# A nanobody against 6-carboxy-5,6,7,8-tetrahydropterin synthase

The starting design is a 125-residue nanobody that lies across a largely helical surface of bacterial 6-carboxy-5,6,7,8-tetrahydropterin synthase. All structures and binding outcomes here are computed, and none has been tested by experiment.

Target: MPKWIVSKSIEIDASHIVEGYNGPCARLHGHRWRIEASIIVEKLNEIGIGIDFSEIKQKLENLNLDHQHLNDIISPATAESLAKYIFDTLKQQGLNVLKVTVWETPNNKIEYSDD

Starting nanobody: QVQLVESGGGSVQAGGSLRLSCAASGTTRDILMYGWFRQAPGKEREGVAALRVVDGKPYYADSVKGRFTVSLDNAKNTVYLQMNSLKPEDTALYYCAASLTPLRLREMLGEADYWGQGTQVTVSA

A model of the two together, with the target as the first chain:
């Protein structure tokens, strides 16, 4: 069956501690993260749209990750955990999530999918 | 468009147990957090416990840690508060709350999207 993959990203500023590098003396640092959700769509509406980019954006922003210390939200506070948290939350909300991609820096990304 | 209905309140002697239930109906898949709050006569409403739906992560007020357990039955959209080792100071009207946004327990007090009507818990000495 044909399908579309609709992707939308946002950027957030968030800090985290690199657990296990120095144990209890873990160093606090921050990144400008890019977070992308890729959604599988199998049907289009009457105007030819599968899911509105603004809906994906709104759901990502509603997670309230911007300006946060990620260790308060996920454990461990890694890009892998962040991607899984976002993926699971969007899927719980009824989106057919293909994957979530997280760039910790412009050159370093991880992708999470449950397949 | 979420409705929350609490049940399971009642009277019990100190040291006893009660289990509160909060049945959620409507667009429940949008709920990201559930919480339990209580208000004793003459006191401000306070947070008791919260649960993050996506992974079941629980949060507790210090006054109830080790005695209360929050849990979720996703199939029934029902949140539970198991209250053990009850004390007279646990006497209060207990409220269920739900949020469409990830909130900490304290933040839910002011920002929760939906509230139940409450169920009374009375703990006698």
């Amino acid at each position: 069956m044909p399908k579309w993959i609709v992707s939308k990203s946002i950027e957030i500023d968030a800090s985290h501690i690199v657990e296990g590098y120095n144990g209890p003396c873990a160093r606090l640092h921050g990144h400008r993260w890019r977070i992308e959700a890729s959604i599988i769509v199998e049907k289009l509406n009457e105007i030819g749209i599968g899911i509105d980019f603004s809906e994906i954006k709104q759901k990502l922003e509603n997670l309230n990750l911007d300006h946060q210390h990620l260790n308060d939200i996920i454990s461990p506070a890694t890009a892998e955990s962040l991607a899984k948290y976002i993926f699971d939350t969007l899927k719980q909300q009824g989106l057919n999530v293909l994957k979530v991609t997280v760039w910790e820096t412009p050159n370093n990304k991880i992708e999470y999918s449950d397949d | 468009q979420v409705q929350l209905v609490e049940s399971g309140g009642g009277s019990v002697q100190a040291g006893g147990s009660l289990r509160l239930s909060c049945a959620a109906s409507g667009t429940t898949r949008d709920i990201l957090m559930y919480g339990w709050f209580r208000q004793a006569p003459g006191k401000e409403r306070e947070g008791v416990a919260a649960l993050r739906v996506v992974d079941g992560k629980p949060y507790y007020a210090d006054s109830v840690k080790g005695r209360f357990t929050v849990s979720l039955d996703n199939a029934k959209n029902t949140v539970y508060l198991q209250m053990n080792s009850l004390k007279p100071e646990d006497t209060a009207l207990y409220y269920c709350a739900a949020s469409l946004t990830p909130l900490r327990l304290r933040e839910m007090l002011g920002e929760a999207d939906y509230w139940g009507q409450g169920t009374q818990v009375t703990v006698s000495a």

Numbering is sequential along each chain, with no antibody scheme applied. In CDR1, the backbones of R29 and I31 hydrogen-bond to target Q92, while L32 rests on target T89 and Q93. In CDR2, R52 hydrogen-bonds to the backbone of target I73, and V54 lies against target Y85, D88 and T89. In CDR3, L100 and T101 hydrogen-bond to target N62, P102 touches target L63, and R104 forms a salt bridge with target D72.

Mutations are always in the nanobody. Each variant is made from the running best, initially the starting design, and compared with it.

## D30→V + R52→Q + L100→S + P102→A

The predicted effect of these mutations is much weaker binding. No reliable pose emerges. Three of them alter residues that engage target I73, Y85, N62 and L63, but the loss cannot be assigned to any one.

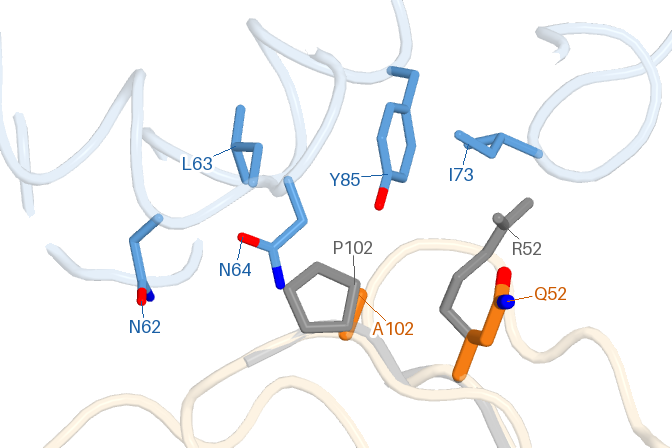
P102→A and R52→Q, overlaid on the earlier pose near target N62, L63, I73 and Y85, with old side chains gray, new ones orange and target residues blue. These views use one predicted model apiece and draw its polar contacts as dashes; only those that persist from model to model count as bonds in the text.

## I31→R + K57→Q + L100→F + R104→S

This variant is predicted to bind far less well than the running best. Its placement is uncertain. Serine cannot reproduce the salt bridge from R104 to target D72, though the other mutations may matter as much.

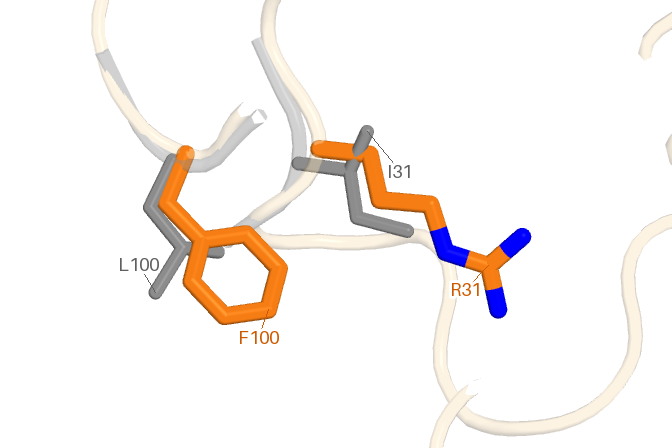
L100→F and I31→R, with no target residue close enough to draw.

## V53→P + E111→R

The predicted effect on binding is strongly positive, and this variant becomes the running best. P53 only grazes target Q92, where valine packed, but the neighboring V54 gains a backbone hydrogen bond to Q92. Position 111 has no lasting contact with either side chain. Loop shape or the charge reversal could contribute, and the two are not separated.

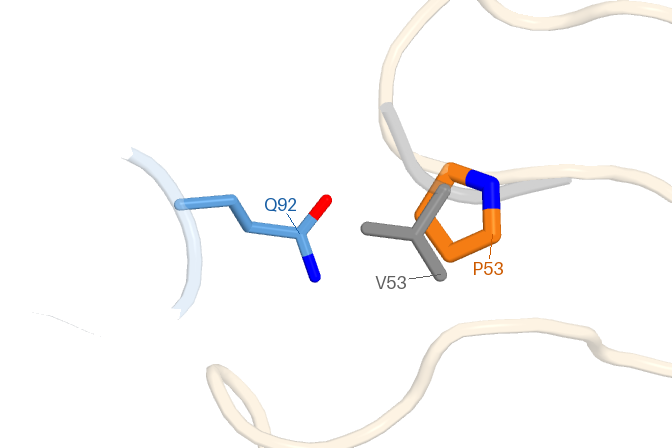
V53→P beside target Q92.

## R29→S + R52→M + V54→K + R104→T

The model estimates that these mutations greatly diminish binding. It finds no dependable pose. Three arginines that contact the target vanish together, and a charged lysine replaces the valine against target Y85. Any of these could be costly.

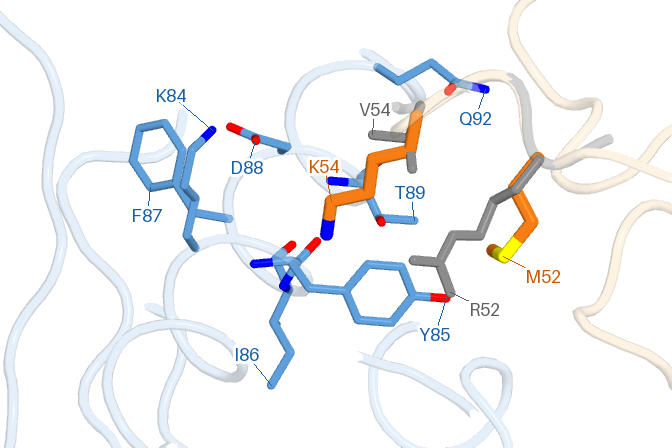
V54→K and R52→M, overlaid on the earlier pose near target Y85, D88, T89 and Q92.

## P102→V

P102→V is expected to strengthen binding, and it is carried forward. Valine keeps proline's packing on target L63 and its backbone hydrogen bond to target N64, and adds a backbone-to-backbone hydrogen bond with target N62. Proline has no amide hydrogen to donate, so supplying one plausibly explains the gain.

CDR1 also resettles. D30 gains a salt bridge with target K59, L32 trades target T89 for N62, and R29 packs on target Q93. The backbone bonds from R29 and I31 to target Q92 are lost.

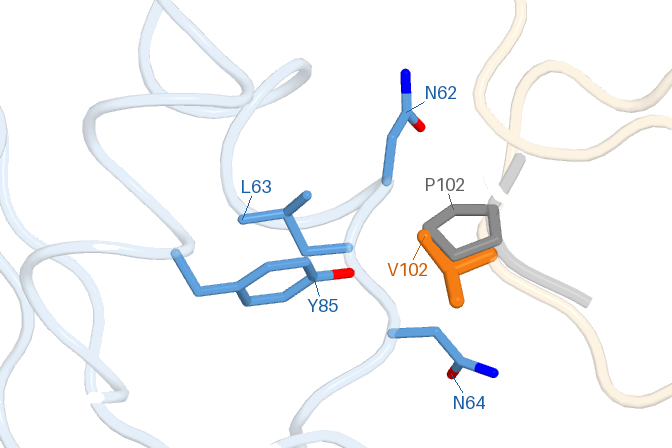
P102→V among target N62, L63, N64 and Y85.

## I31→V + P53→V + T101→V + G110→D

Predicted binding improves, making this the running best. V101 lies against target N62 and N64 just as threonine did, with a methyl in place of the hydroxyl. V31 and D110 make no persistent contact, and V53 only brushes target Q92. The contacts do not explain the gain, although the return to valine shows that P53 is dispensable here.

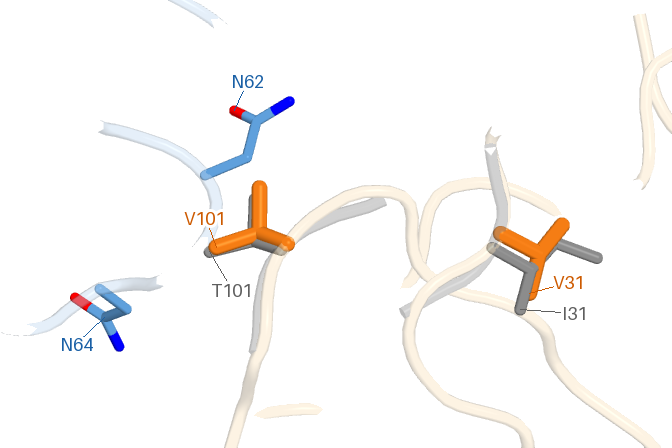
T101→V and I31→V, with target N62 and N64.

## D30→F + V102→L + R104→Q + R111→L

The computed effect on binding is strongly negative. No trustworthy pose remains. The variant gives up the charge that pairs with target K59, enlarges the side chain against target L63, and shortens the one that by now hydrogen-bonds to target Q68. Their separate costs are unresolved.

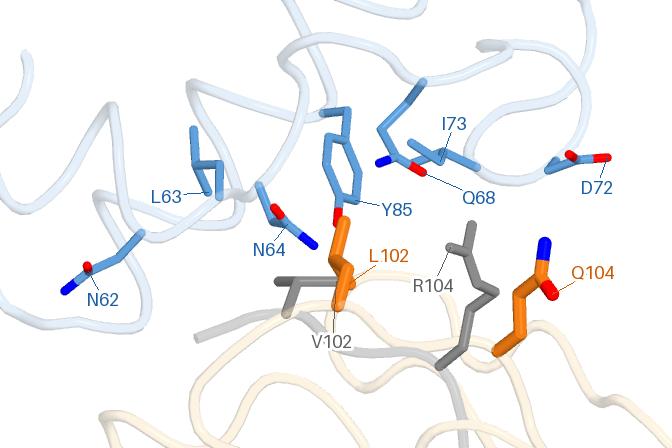
V102→L and R104→Q, with target N62, L63, N64, Q68 and D72.

## R29→D + R111→L

The model estimates that this pair diminishes binding. R29 lies along target Q93 and G94, whereas the short aspartate only skims target Q92 and Q93. Position 111 stays out of steady contact. Lost reach is a plausible cause, but the pair also makes the nanobody more negative.

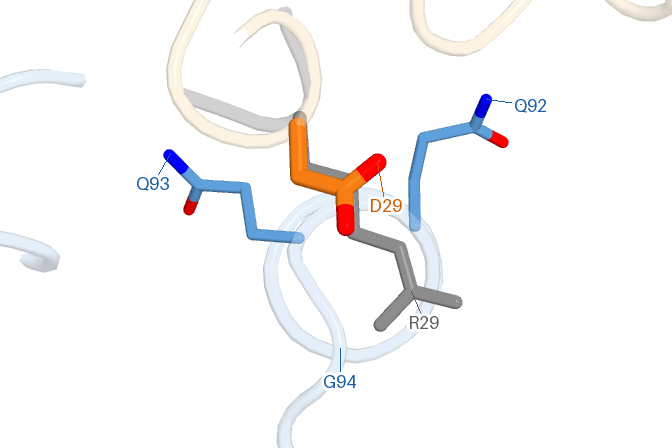
R29→D near target Q92, Q93 and G94.

## R29→F + V101→T

The predicted result is weaker binding. Phenylalanine also fails to reproduce arginine's packing on target Q93 and G94, while T101 keeps the contacts with target N62 and N64. This hints that position 29 suits a long, flexible side chain, though the restored hydroxyl at 101 may share the cost.

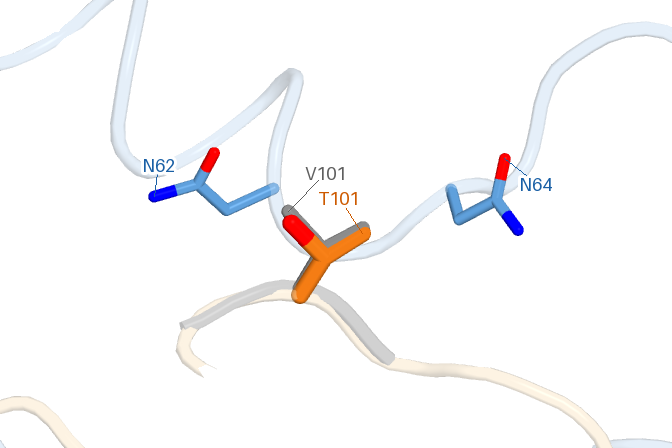
V101→T beside target N62 and N64.

## L32→T + V54→A

Predicted binding falls below the running best. T32 loses leucine's packing on target N62 and scarcely reaches target Q93. A54 keeps target T89 but loses Y85 and D88. Both smaller side chains probably leave surface uncovered.

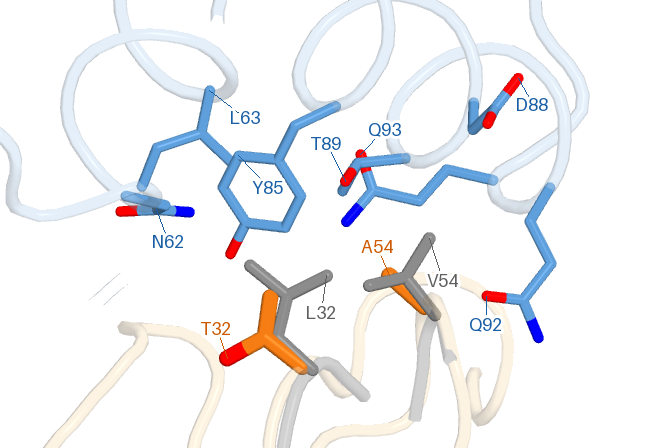
V54→A and L32→T, with target N62, Y85, D88, T89 and Q93.

## L32→Y + V53→T + V101→Q + V102→N

The predicted effect on binding is strongly negative. Yet new hydrogen bonds appear: Y32 to target Q93 and the backbone of target K59, T53 to target Q92, and N102 to the backbone of target L63. Q101 loses contact with target N64. Polar groups must shed water to enter an interface, and these bonds may not repay that cost.

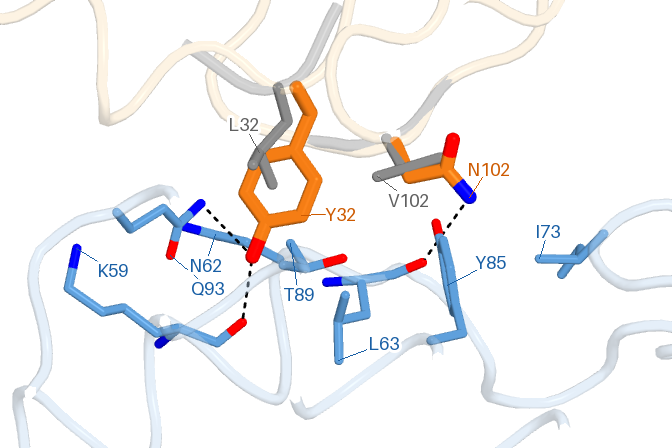
L32→Y and V102→N among target K59, N62, L63, T89 and Q93.

## V54→A

The model estimates that V54→A alone diminishes binding. Alanine again touches target T89 but not Y85 or D88. Valine's branches appear to be needed to span this patch.

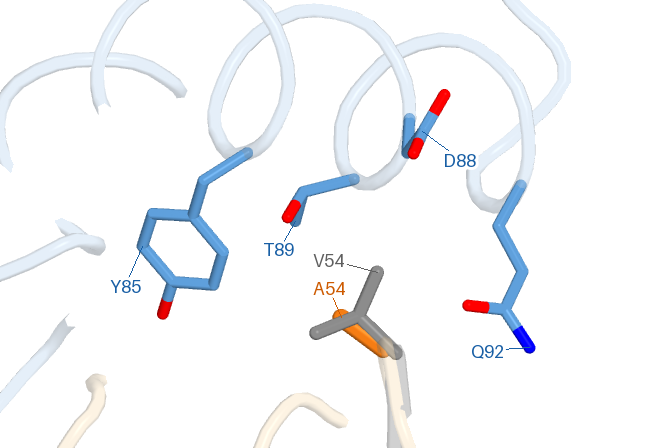
V54→A facing target Y85, D88, T89 and Q92.

## R52→I + E107→Q

Binding is expected to be about the same, and the running best stays. I52 keeps the packing on target Y85 but cannot hydrogen-bond to the backbone of target I73. Q107, like glutamate, only grazes target N64. Nanobody K57 now packs on target I73 and nanobody Y59 bonds to the backbone of target D72, while L32 loses target Q93. These exchanges may roughly cancel.

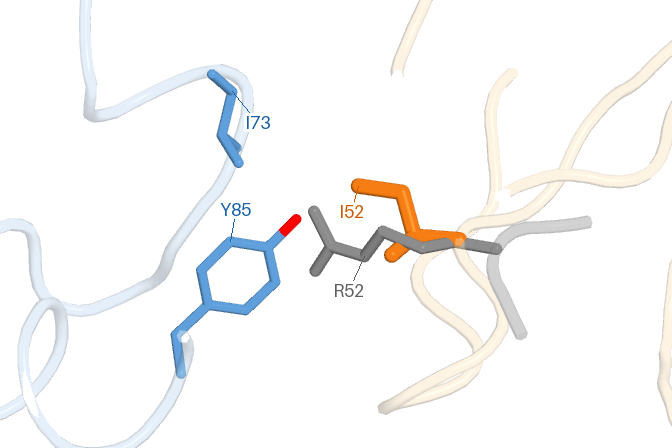
R52→I near target I73 and Y85.

## L32→I

This variant is predicted to bind less well than the running best. Isoleucine keeps target N62 but loses Q93, and nanobody V101 slips off target N64. The two isomers are similarly hydrophobic, so the position of the branch seems to matter.

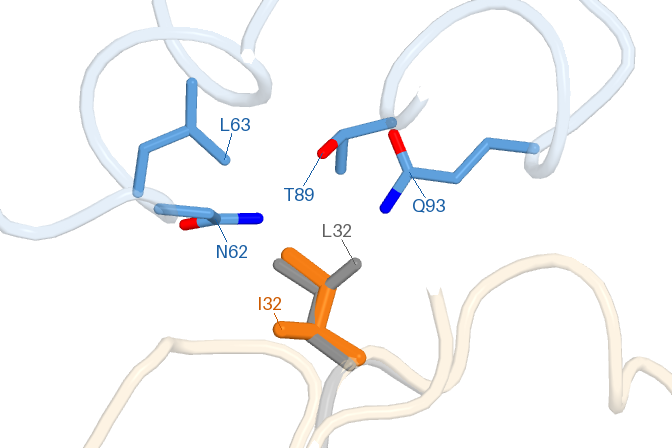
L32→I among target N62, L63, T89 and Q93.

## V102→L

The computed effect of V102→L is strongly negative. Leucine retains the backbone bonds to target N62 and N64 and the packing on L63, and even reaches target Y85. The contacts alone do not explain the drop. The site may be too tight for leucine, or valine's branching may better support the backbone shape.

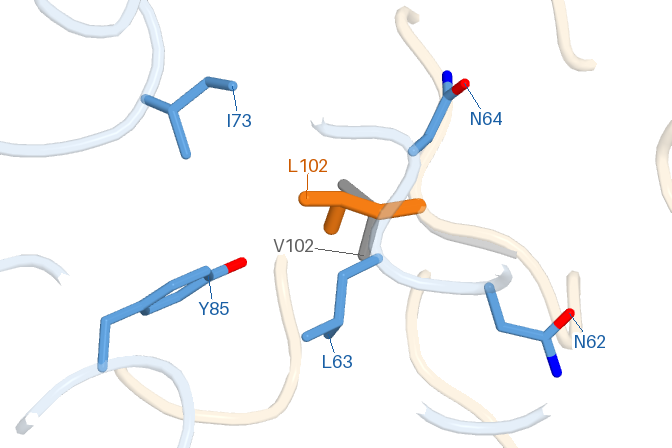
V102→L among target N62, L63, N64, I73 and Y85.

## V54→F

The model estimates that V54→F diminishes binding. The ring covers target Y85, D88 and T89 as valine did, but nanobody R52 loses its packing on Y85. Since alanine also falls short, this position seems to want an intermediate size.

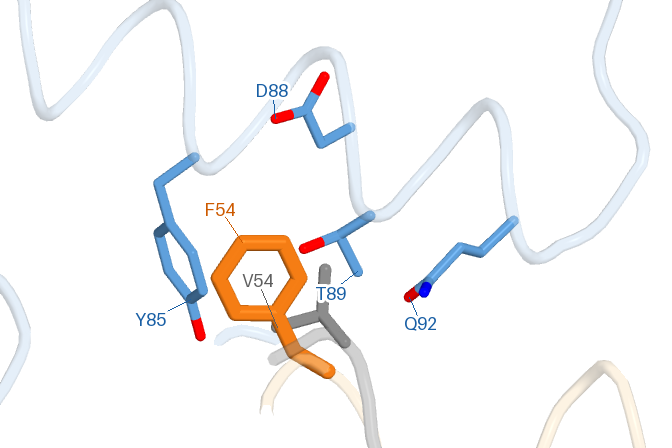
V54→F against target Y85, D88, T89 and Q92.

## R52→H + K57→D

The expected effect is much weaker binding. H52 hydrogen-bonds to target Y85 instead of packing on it, and the bond to the backbone of target I73 disappears. D57 loses lysine's light touch on target D72 and I73. Lost packing or repulsion from target D72 could each contribute.

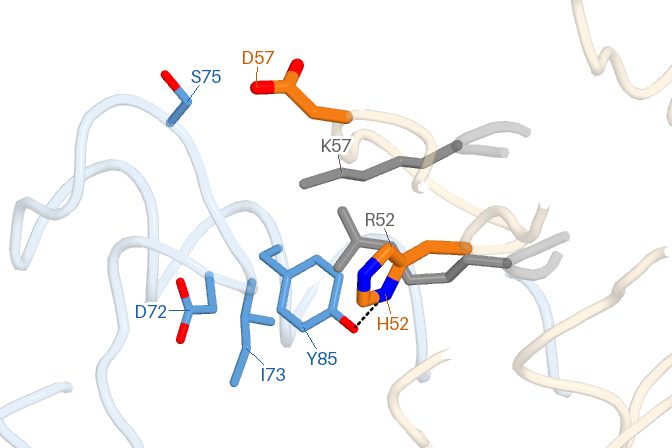
R52→H and K57→D near target D72, I73, S75 and Y85.

## L32→Q

Predicted binding drops far below the running best. Glutamine gives up leucine's packing on target N62 and Q93 and only brushes T89 and Q93. Although those target residues are polar, the site appears to favor a well-fitted hydrocarbon.

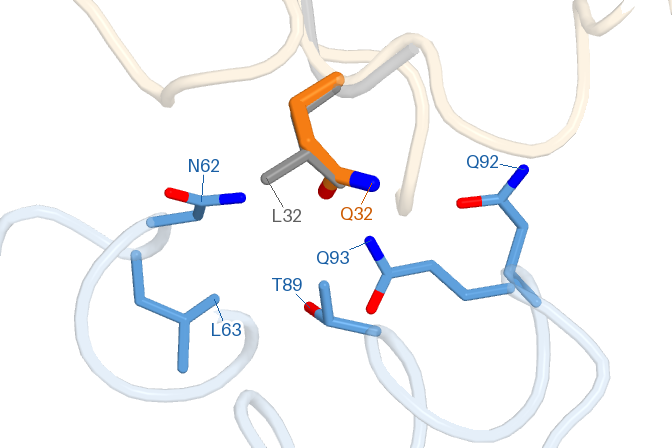
L32→Q among target N62, L63, T89, Q92 and Q93.

## R52→Y

The predicted effect of R52→Y is negative. Tyrosine packs on target Y85 and exchanges the bond to the backbone of target I73 for one to target T89. Nanobody V54 shifts from target Y85 toward Q92. The R52→I + E107→Q variant loses the I73 bond without a net penalty, so displacement of V54 may be the better explanation.

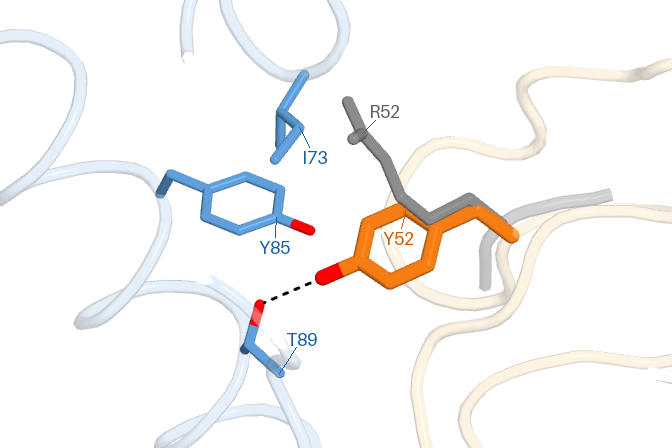
R52→Y near target I73, Y85 and T89.

## What this target wants from a binder

The best design overall carries I31→V + T101→V + P102→V + G110→D + E111→R. It is predicted to bind far better than the start, with a confidently modelled interface.

Final nanobody: QVQLVESGGGSVQAGGSLRLSCAASGTTRDVLMYGWFRQAPGKEREGVAALRVVDGKPYYADSVKGRFTVSLDNAKNTVYLQMNSLKPEDTALYYCAASLVVLRLREMLDRADYWGQGTQVTVSA

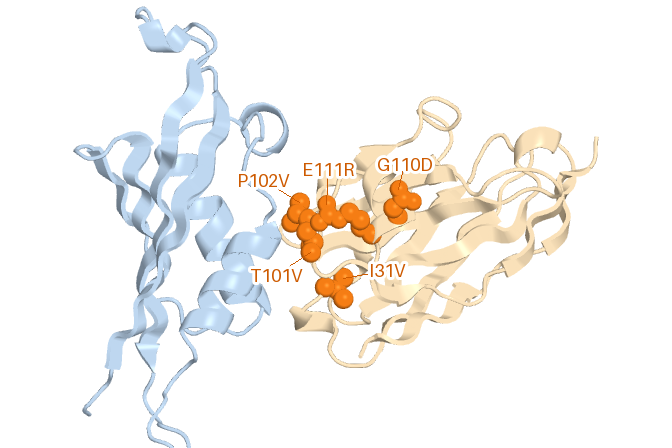
The final complex, with the target pale blue, the nanobody pale orange and side chains that differ from the start as orange spheres.

The predictions favor a CDR3 whose backbone, at positions 100 and 102, hydrogen-bonds to target N62 and N64, with a compact valine at 102 against target L63. They favor leucine at 32, between target N62 and Q93, and valine at 54, across target Y85, D88 and T89. At 52, arginine serves, and isoleucine appears tolerable in a variant that preserves packing on target Y85.

The evidence is less direct for R29 along target Q93 and G94, D30 paired with target K59, V101 against target N62 and N64, and R104 bonded to target Q68. These are reasonable to keep, but none is changed alone.

The predictions disfavor proline or leucine at 102, isoleucine or glutamine at 32, alanine or phenylalanine at 54, and tyrosine at 52. On this surface they favor closely fitted nonpolar side chains and backbone pairing over extra bulk or added side-chain hydrogen bonds.